# Antibody Fv designs against an LGI4-like protein

Target, leucine-rich repeat LGI family member 4-like from Passeriformes (possibly a single domain): MAPLLLFWGLLAASGGVPAFGGVPIFGGVPKGGVACPGGCDCDRTNARCRGGAGGVPRGLPPRLATLSLLRWDIEALPQGSFRHLPALTLLLVASGRLGSVGDGAFEGLGALEYLFIEDSQLGSLPPAALRGLRGLQFLSLADNRLESLPRGLFQDLPSLGHLCVTAGT

Starting antibody Fv: VH: QVQLVESGGGVVQPGRSLRLSCAASGFTIGEYNMHWVRQTPDRGLEWVAIILIYLDMKFYADSVKGRFTISRDNYKNTLYLQMNSLRAEDTAVYFCARNLNRSLSGLEMKYWGQGTLVTVSS VL: DIQMTQSPSTLSASVGDRVTITCRASQSIYDSLAWYQQKPGKAPKLLIYKASTLATGVPSRFSGSGSGTEFTLTISGLQPDDFVTYYCLQTDDGLTFGQGTKVEIK

Predicted complex (target, then binder):
């Protein structure tokens, strides 16, 4: 509720809405004095990072609502990889070489509603990979190398309403 | 069966408005990224607009930005394109299209309607 | 803005021929390229996505290759229904179609 209303307030309802020029997968975000790591375009609530390396970017705005890592060179997401971004409502990791996700990789993302791990090299998920994502509504694991999902992966995901899992290559 | 049917095309004068509809069946329209694409004999295919499964965020080709608005009505399972301040160069056959998968990042268009003709002339 | 240059604009061939159509991108689009077929008066039909993945229901005489900036659609053993127009589409950043290649009967 709150993350969605906040996002709506910035796009739809506010007469003084900050320019929101970025989409997770399209276009640049206007630069407006927000510090942003190399390879990323940021505003106060959105970041789109393309073609970089060095793991999950540091120095992102702390109240970030959306993060896209596109063609970002990450091999693994260990426990708590996004704990510095607790306000995230959307996380997209796509078109890179992510091969593993640890138990609790998304721990601390209690506001997360959308998780997209797409077009990557994910071969398996541990049983507690999605621990703590109680508000998660959309999960996509499309175009990975998954052959099966572990028993209990969706335990404690009461809000999950949409799931996409398709084989890659 | 996945099916998309466009309607609302016609002849209009420059500067006027027109609203296109795309009725979807066989899937839930809000679960996919949806597109409008247009075609002319001399310019071929041109992507026009997308509406995302994430918060119905909308993006446009530079040629239509500020004039066209993509939207959808999940109760009617229908996609719309509101076209304002129409110009002669907007004359085209307009297609709606659905993404291949229920993914955010995949942008390949698998299912298409048959198109509706918009002619902008005096 | 990623530009897509498709060649040739027109290609003459006979039934049974092997033909190739090329798309070049103005910058690397990695493997984010799709190929579409369009018959007159019809909507485009997806043939290939991610440069080389054959879409469901598409005959195996169609194949795609390439990465980075140069991509090729190959049709091995042209059939009568293949004498139509082909488009590439980049999906890496925005969406940009090539100008099209019309395959005509010799």
């Amino acid at each position: 509720m709150a993350p969605l209303l906040l996002f709506w307030g910035l796009l739809a309802a506010s007469g003084g809405v900050p320019a929101f020029g970025g989409v997770p997968i399209f276009g640049g975000v206007p630069k407006g004095g927000v510090a942003c790591p190399g390879g990323c375009d940021c505003d106060r609530t959105n970041a789109r990072c393309r073609g970089g390396a060095g793991g999950v970017p540091r120095g992102l705005p702390p109240r970030l609502a959306t993060l896209s890592l596109l063609r970002w060179d990450i091999e693994a997401l260990p426990q708590g990889s996004f704990r510095h971004l607790p306000a995230l409502t959307l996380l997209l990791v796509a078109s890179g070489r992510l091969g593993s996700v640890g138990d609790g990789a998304f721990e601390g993302l209690g506001a997360l509603e959308y998780l997209f791990i797409e077009d990557s090299q994910l071969g398996s998920l541990p049983p507690a990979a999605l621990r703590g994502l109680r508000g998660l509504q959309f999960l996509s694991l499309a175009d990975n190398r998954l052959e099966s999902l572990p028993r209990g992966l969706f335990q404690d995901l009461p809000s999950l309403g949409h799931l996409c899992v398709t084989a890659g290559t | 069966q996945v099916q998309l049917v466009e309607s609302g095309g016609g002849v209009v004068q420059p500067g006027r408005s027109l609203r296109l509809s795309c009725a979807a069946s066989g899937f839930t329209i809000g679960e996919y990224n949806m597109h409008w694409v247009r075609q002319t004999p001399d310019r071929g295919l041109e992507w026009v607009a997308i509406i995302l499964i994430y918060l119905d965020m909308k993006f446009y080709a530079d040629s239509v930005k500020g004039r066209f608005t993509i939207s959808r009505d999940n109760y009617k399972n229908t996609l719309y394109l509101q076209m304002n301040s129409l110009r002669a160069e907007d004359t085209a056959v307009y297609f709606c299209a659905r993404n291949l998968n229920r993914s955010l990042s995949g942008l390949e268009m698998k299912y298409w309607g048959q198109g509706t003709l918009v002619t902008v002339s005096s | 803005d990623i530009q897509m240059t498709q060649s040739p604009s027109t290609l003459s061939a006979s039934v049974g021929d092997r033909v190739t159509i090329t798309c070049r991108a103005s910058q690397s689009i990695y493997d984010s390229l799709a190929w579409y077929q369009q018959k007159p008066g019809k909507a485009p039909k997806l043939l290939i996505y991610k440069a080389s993945t054959l879409a469901t229901g598409v005959p195996s005489r169609f194949s795609g290759s390439g990465s980075g900036t140069e991509f090729t659609l190959t049709i091995s053993g042209l059939q009568p229904d293949d004498f139509v127009t082909y488009y590439c589409l980049q999906t890496d950043d925005g969406l940009t179609f090539g100008q099209g290649t019309k395959v005509e009967i010799k």

Binder residues carry H: for the heavy chain or L: for the light chain, and target residues have no prefix. Numbering is sequential along each chain and follows no antibody scheme. All structures and outcomes here are computed predictions rather than measurements.

The site has a hydrophobic part and a charged part. The starting heavy chain meets helical Ile25 and Phe26 and the strand residues Leu90, Leu92, Tyr114 and Phe116, while CDR-H3 hydrogen bonds to Glu118. The light chain forms salt bridges with Arg48, Arg50, Arg71 and Asp119. This Fv is the first working design.

## Design 1: H:serine 103 to glutamine and H:leucine 107 to serine

Following these replacements, the complex shows essentially unchanged predicted binding, and neither is kept. H:Gln103 rests against Glu118 and Ala142, which serine only grazed. H:Ser107 gives up leucine's packing on Ile25 and Phe26, although H:Leu104 picks up Ile25. The gains and losses may cancel.

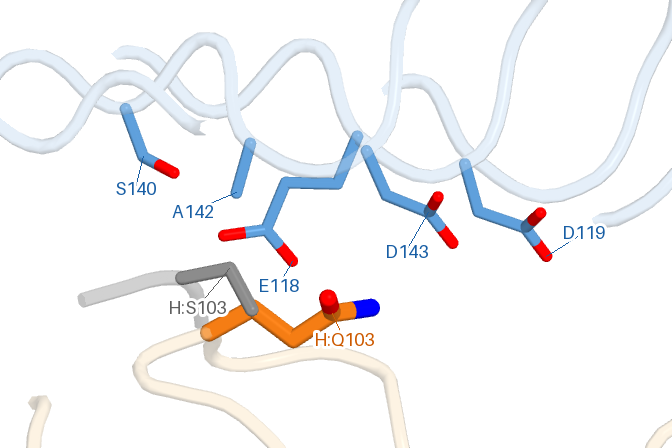
H:serine 103 to glutamine near Glu118 and Ala142, with the old side chain gray, the new one orange and target residues blue. Dashes in these pictures mark polar contacts in a single prediction; a bond that most other predictions lack is treated as absent in the text.

## Design 2: L:tyrosine 30 to arginine

This replacement, compared with the working design, is predicted to reduce affinity greatly, and it is dropped. L:Tyr30 lies against Arg71, whereas the variant cannot be placed reliably on the target. Repulsion between the arginines is plausible, but no dependable contacts support that reading.

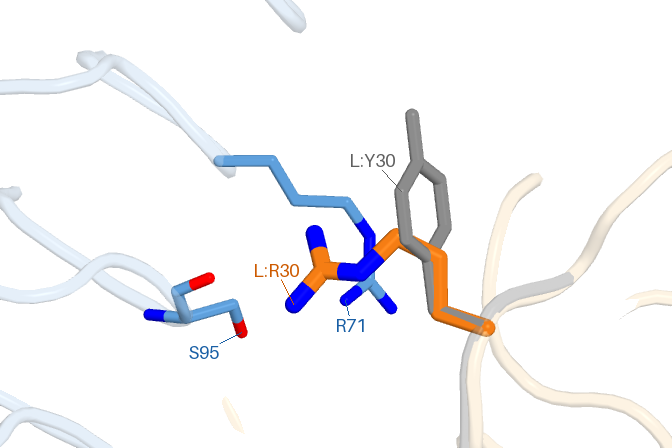
L:tyrosine 30 to arginine beside Arg71 and Ser95, with the variant laid onto the earlier pose.

## Design 3: H:tyrosine 54 to glycine

Introduce this replacement and what you get is an improvement in predicted binding, making it the working design. The tyrosine in CDR-H2 covered Leu90 and Tyr114, while glycine hardly reaches the target. Neighbouring H:Leu55 takes over both contacts, and H:Leu104 gains Leu92. Removing the ring probably lets the leucines settle onto this hydrophobic surface.

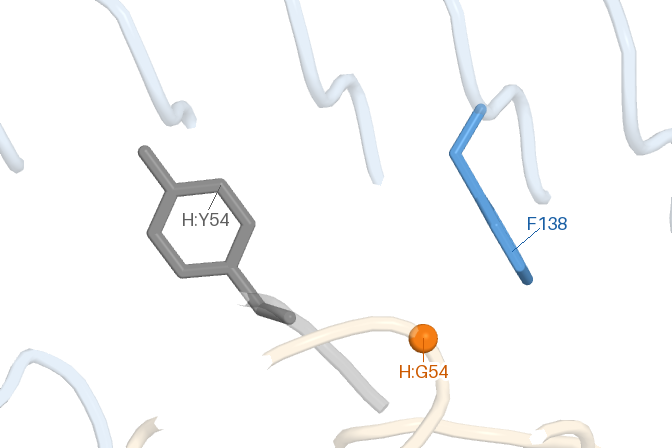
H:tyrosine 54 to glycine near Phe138, with the old binder laid onto the new pose.

## Design 4: H:methionine 57 to isoleucine and L:tyrosine 30 to aspartate

Carrying both replacements, the binder forms a weaker modelled interaction than the working design, so both are discarded. H:Ile57 loses methionine's contact with Pro24, and H:Leu55 leaves Leu90. L:Asp30 still touches Arg71, but the salt bridge from L:Asp31 and the hydrogen bond from L:Ser32 to that arginine disappear. Either replacement could be responsible.

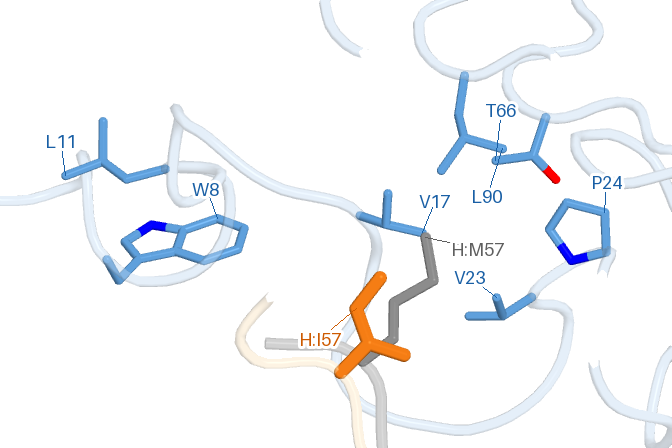
H:methionine 57 to isoleucine, with Val23, Pro24 and Leu90 among the surrounding residues.

## Design 5: L:tyrosine 30 to arginine with H:Gly54 in place

This variant is expected to show far weaker binding than the working design and is set aside. L:Arg30 contacts Arg71, as tyrosine did, but the pose shifts. L:Ser32 loses its hydrogen bond to Arg71, and H:Met57 moves from Pro24 to Val23. Together with design 2, this suggests that positive charge is unwelcome beside the target's arginines.

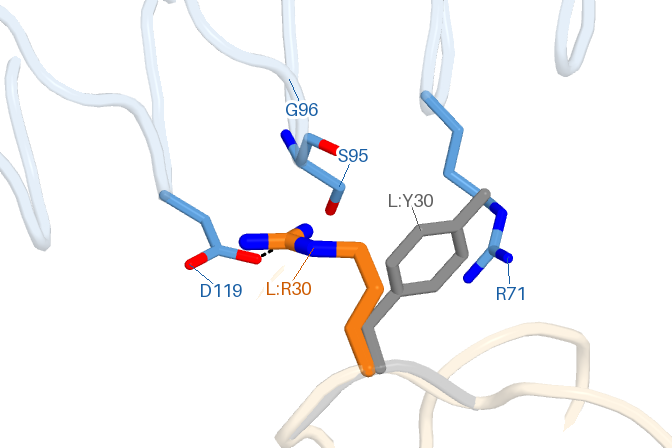
L:tyrosine 30 to arginine near Arg71 and Asp119, with the old binder laid onto the new pose.

## Design 6: H:serine 103 to alanine

The prediction places this variant about level with the working design, which stays. Like serine, alanine only brushes Glu118 and Ala142, and it adds a faint touch on Asp143. The hydroxyl at this CDR-H3 position apparently contributes little.

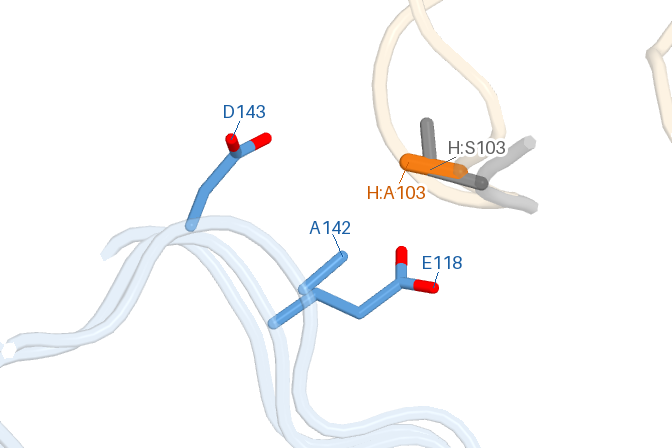
H:serine 103 to alanine beside Glu118, Ala142 and Asp143.

## Design 7: H:leucine 52 to proline

Following this CDR-H2 replacement, the complex shows improved predicted binding, and it becomes the working design. Leucine only skimmed Ile25, whereas proline sits against Phe26 in a shifted pose. H:Leu104 also reaches Phe26, and L:Gly94 forms a backbone-to-backbone hydrogen bond with it.

In exchange, H:Trp47 leaves Phe26, H:Met57 leaves Pro24, and L:Asp93 loses a hydrogen bond to the Gly27 backbone. Proline restricts the backbone and packs well on aromatic rings, so it may give Phe26 a better seat.

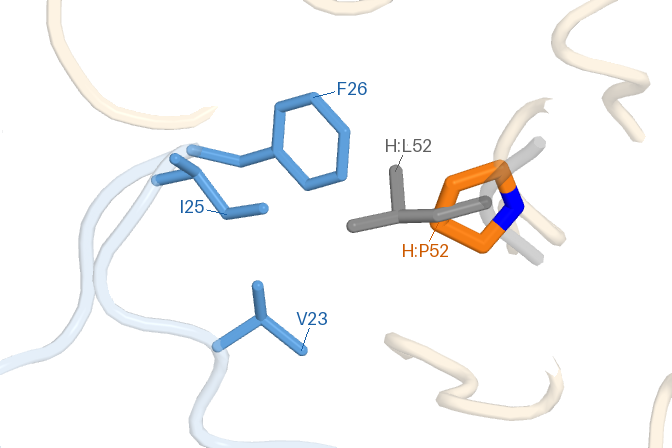
H:leucine 52 to proline near Val23, Ile25 and Phe26.

## Design 8: H:serine 103 to glycine and L:tyrosine 30 to aspartate

This pair, compared with the working design, is predicted to reduce affinity and is not kept. H:Gly103 remains marginal to the interface. L:Asp30 makes a salt bridge with Arg71 but loses tyrosine's contact with Gly51, and L:Asp93 ends up near the like-charged Asp41. The bridge may not make up for the missing ring, although added flexibility from glycine could also matter.

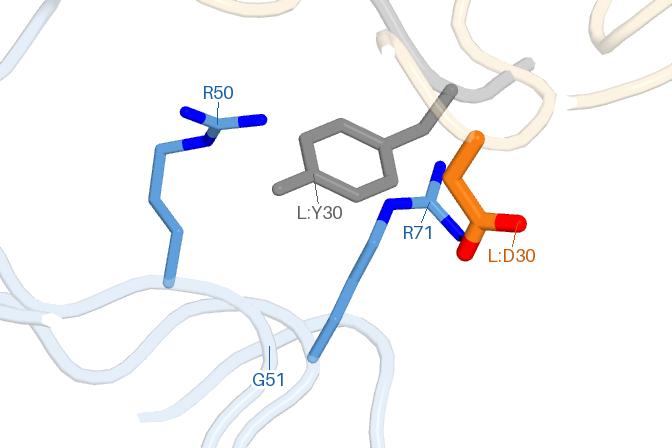
L:tyrosine 30 to aspartate beside Arg50, Gly51 and Arg71.

## Design 9: H:glycine 54 to isoleucine and L:tyrosine 30 to phenylalanine

Introduce these two and the result is an improvement in computed binding, so both enter the working design. H:Ile54 packs on Phe138 and His162, where glycine offered almost nothing, and H:Leu55 keeps its contacts. L:Phe30 retains Gly51 and Arg71 and adds Arg50, against which L:Asp92 now also packs.

The gain comes despite H:Ile53 leaving Phe138 and L:Asp93 approaching Asp41. Both new side chains plausibly help by covering more target surface, but their contributions cannot be separated.

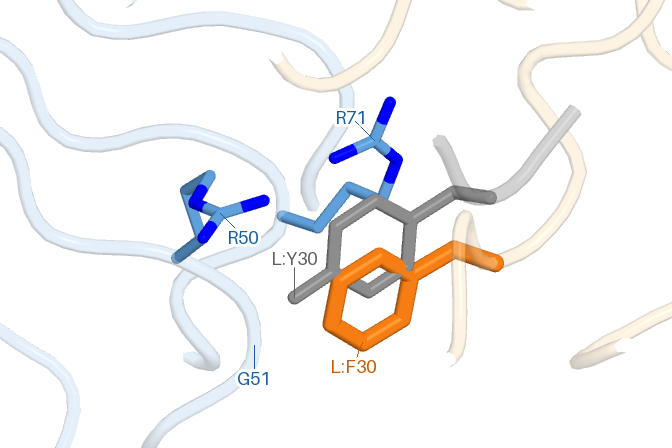
L:tyrosine 30 to phenylalanine beside Arg50, Gly51 and Arg71.

## Design 10: H:isoleucine 53 to leucine

Carrying this replacement, the binder forms a modelled interaction that roughly matches the working design's, and isoleucine stays. Leucine reaches Phe116 and Phe138, whereas isoleucine had no consistent contact. The contacts do not explain why this extra packing brings no benefit.

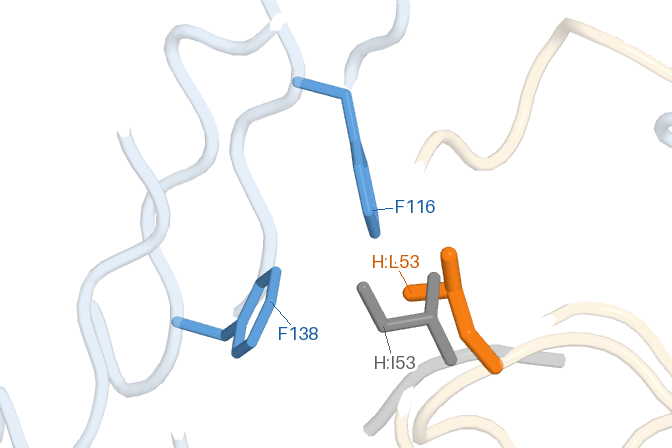
H:isoleucine 53 to leucine near Phe116 and Phe138.

## Design 11: H:glutamate 31 to aspartate and H:leucine 55 to isoleucine

This variant will presumably bind on par with the working design, so neither replacement is adopted. The shorter acid in CDR-H1 loses a glancing contact with His162. H:Ile55 keeps Tyr114 but no longer reaches Leu90. Both losses seem tolerable.

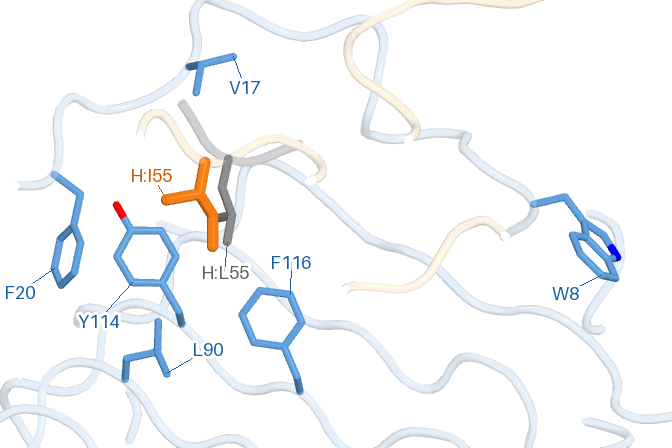
H:leucine 55 to isoleucine near Leu90, Tyr114 and Phe116.

## Design 12: H:isoleucine 50 to histidine and H:isoleucine 54 to leucine

The prediction places this pair below the working design, and it is dropped. H:Leu54 keeps Phe138 but loses His162. Histidine touches Phe26 as isoleucine did, yet the surroundings rearrange: H:Trp47 and L:Leu95 gain Phe26, H:Pro52 loses it, and H:Phe59 trades Gly27 for Val23. The cost could come from a polar ring in this hydrophobic cluster, a poorer fit at H:54, or both.

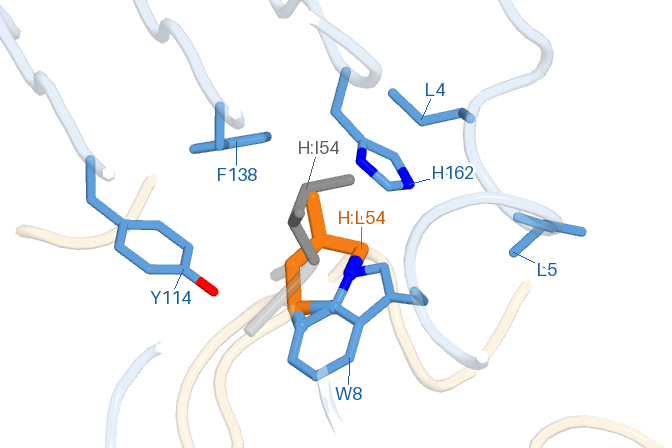
H:isoleucine 54 to leucine near Tyr114, Phe138 and His162.

## Design 13: H:isoleucine 54 to valine and L:aspartate 93 to proline

Following these replacements, the complex shows impaired predicted binding, and the working design stands. The smaller H:Val54 holds Phe138 but misses His162. L:Pro93 removes the like-charge pairing with Asp41, but makes only faint contacts, and the pose shifts.

L:Asp92 swaps its backbone hydrogen bond to Arg48 for a salt bridge, and the L:Ser28 backbone bonds to Arg50. Meanwhile H:Pro52 leaves Phe26 and H:Phe59 leaves Gly27. Design 12 shares these packing losses, which may matter more than the polar gains.

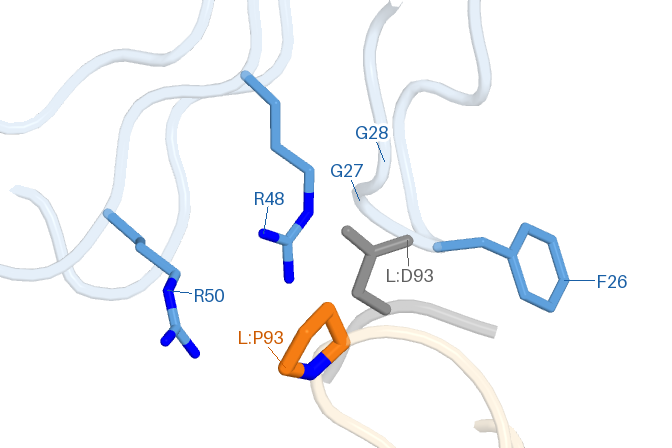
L:aspartate 93 to proline near Phe26, Gly27, Arg48 and Arg50.

## Design 14: H:leucine 55 to isoleucine

On its own, this replacement is predicted to roughly preserve affinity, and leucine stays. Isoleucine again keeps Tyr114 and loses Leu90, while H:Arg102 comes away from Cys164. Either branched side chain appears adequate against Tyr114.

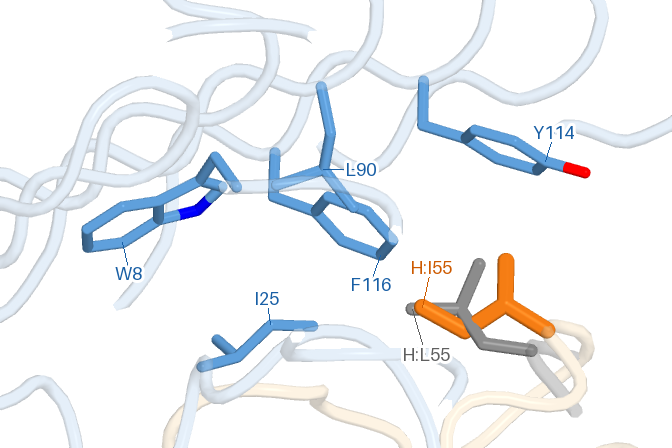
H:leucine 55 to isoleucine with Ile25, Leu90, Tyr114 and Phe116 nearby.

## Design 15: H:glutamate 31 to aspartate

Introduce this replacement alone and there is no real shift in predicted binding, so glutamate remains. The faint His162 contact disappears, and H:Phe59 gains Val23. As design 11 suggested, this position seems peripheral.

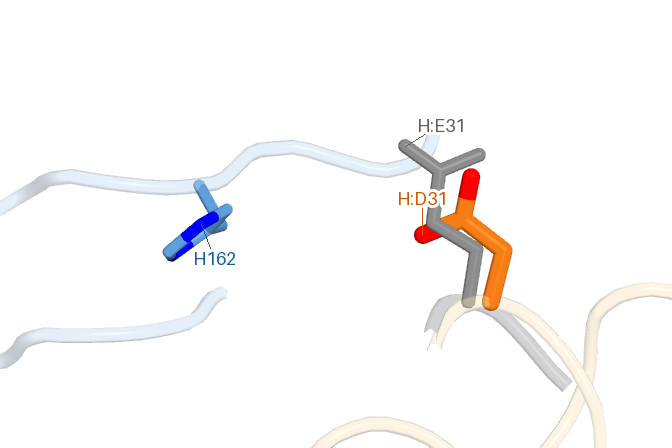
H:glutamate 31 to aspartate near His162.

## Design 16: H:asparagine 33 to proline and H:leucine 104 to asparagine

Carrying this pair, the binder forms a far weaker modelled interaction than the working design, and neither is kept. H:Asn104 retains the backbone hydrogen bond to Glu118 but loses leucine's packing on Ile25, Phe26 and Phe116. H:Pro33 gives up a light touch on Phe26.

The pose shifts, H:Leu55 leaves Leu90 and H:Ser105 leaves Leu92, although H:Ser103 gains a hydrogen bond to Glu118. A polar amide in place of a well-surrounded leucine is the likeliest cause, but proline could also distort CDR-H1.

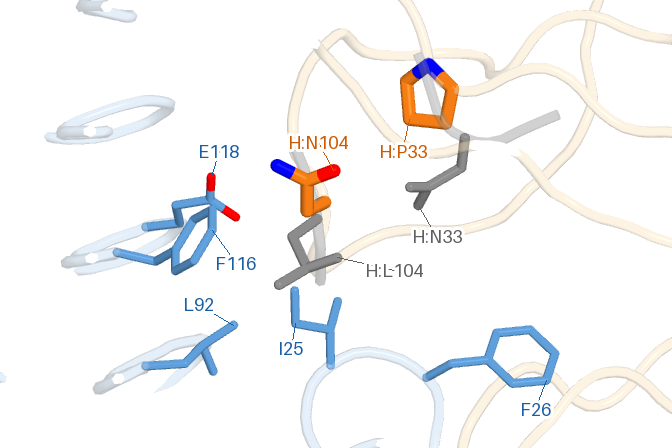
H:leucine 104 to asparagine and H:asparagine 33 to proline, with Ile25, Phe26, Leu92, Phe116 and Glu118.

## Final design

Design 9 is the best overall: VH: QVQLVESGGGVVQPGRSLRLSCAASGFTIGEYNMHWVRQTPDRGLEWVAIIPIILDMKFYADSVKGRFTISRDNYKNTLYLQMNSLRAEDTAVYFCARNLNRSLSGLEMKYWGQGTLVTVSS VL: DIQMTQSPSTLSASVGDRVTITCRASQSIFDSLAWYQQKPGKAPKLLIYKASTLATGVPSRFSGSGSGTEFTLTISGLQPDDFVTYYCLQTDDGLTFGQGTKVEIK

It carries H:leucine 52 to proline, H:tyrosine 54 to isoleucine (by way of glycine) and L:tyrosine 30 to phenylalanine. It is predicted to bind far better than the starting Fv, with a confidently modelled interface.

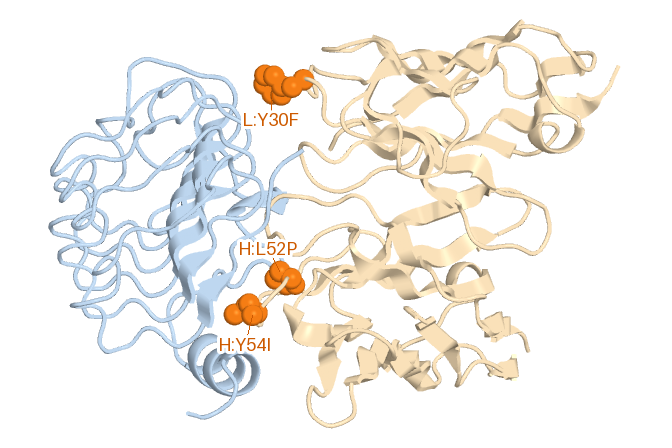
The final complex, with the target pale blue, the binder pale orange and side chains that differ from the start as orange spheres.

## What the target wants

The predictions favor nonpolar side chains around Phe26, supplied by H:Ile50, H:Pro52, H:Phe59, H:Leu104 and H:Leu107. H:Leu104 also spans Ile25 and Phe116, while its backbone and H:Ser105 hydrogen bond to Glu118. On the strands, they favor leucine or isoleucine at H:55 against Tyr114, and isoleucine at H:54 reaching both Phe138 and His162, though the evidence for the latter comes from paired replacements.

At the charged patch, they favor an aromatic ring at L:30 against Arg50, Gly51 and Arg71. Around it, L:Asp31, L:Ser32 and L:Asp92 engage the arginines, and L:Lys50 pairs with Asp119. The conservative replacements tried at H:31 and H:53, and alanine at H:103, make little predicted difference.

The clearest thing to avoid is arginine at L:30, and tyrosine at H:54 fares worse than having no side chain there. Aspartate at L:30, histidine at H:50 and asparagine at H:104 also look unfavorable, though each appears only alongside another replacement. Across these designs, the predictions do not favor trading established packing for an extra salt bridge or hydrogen bond.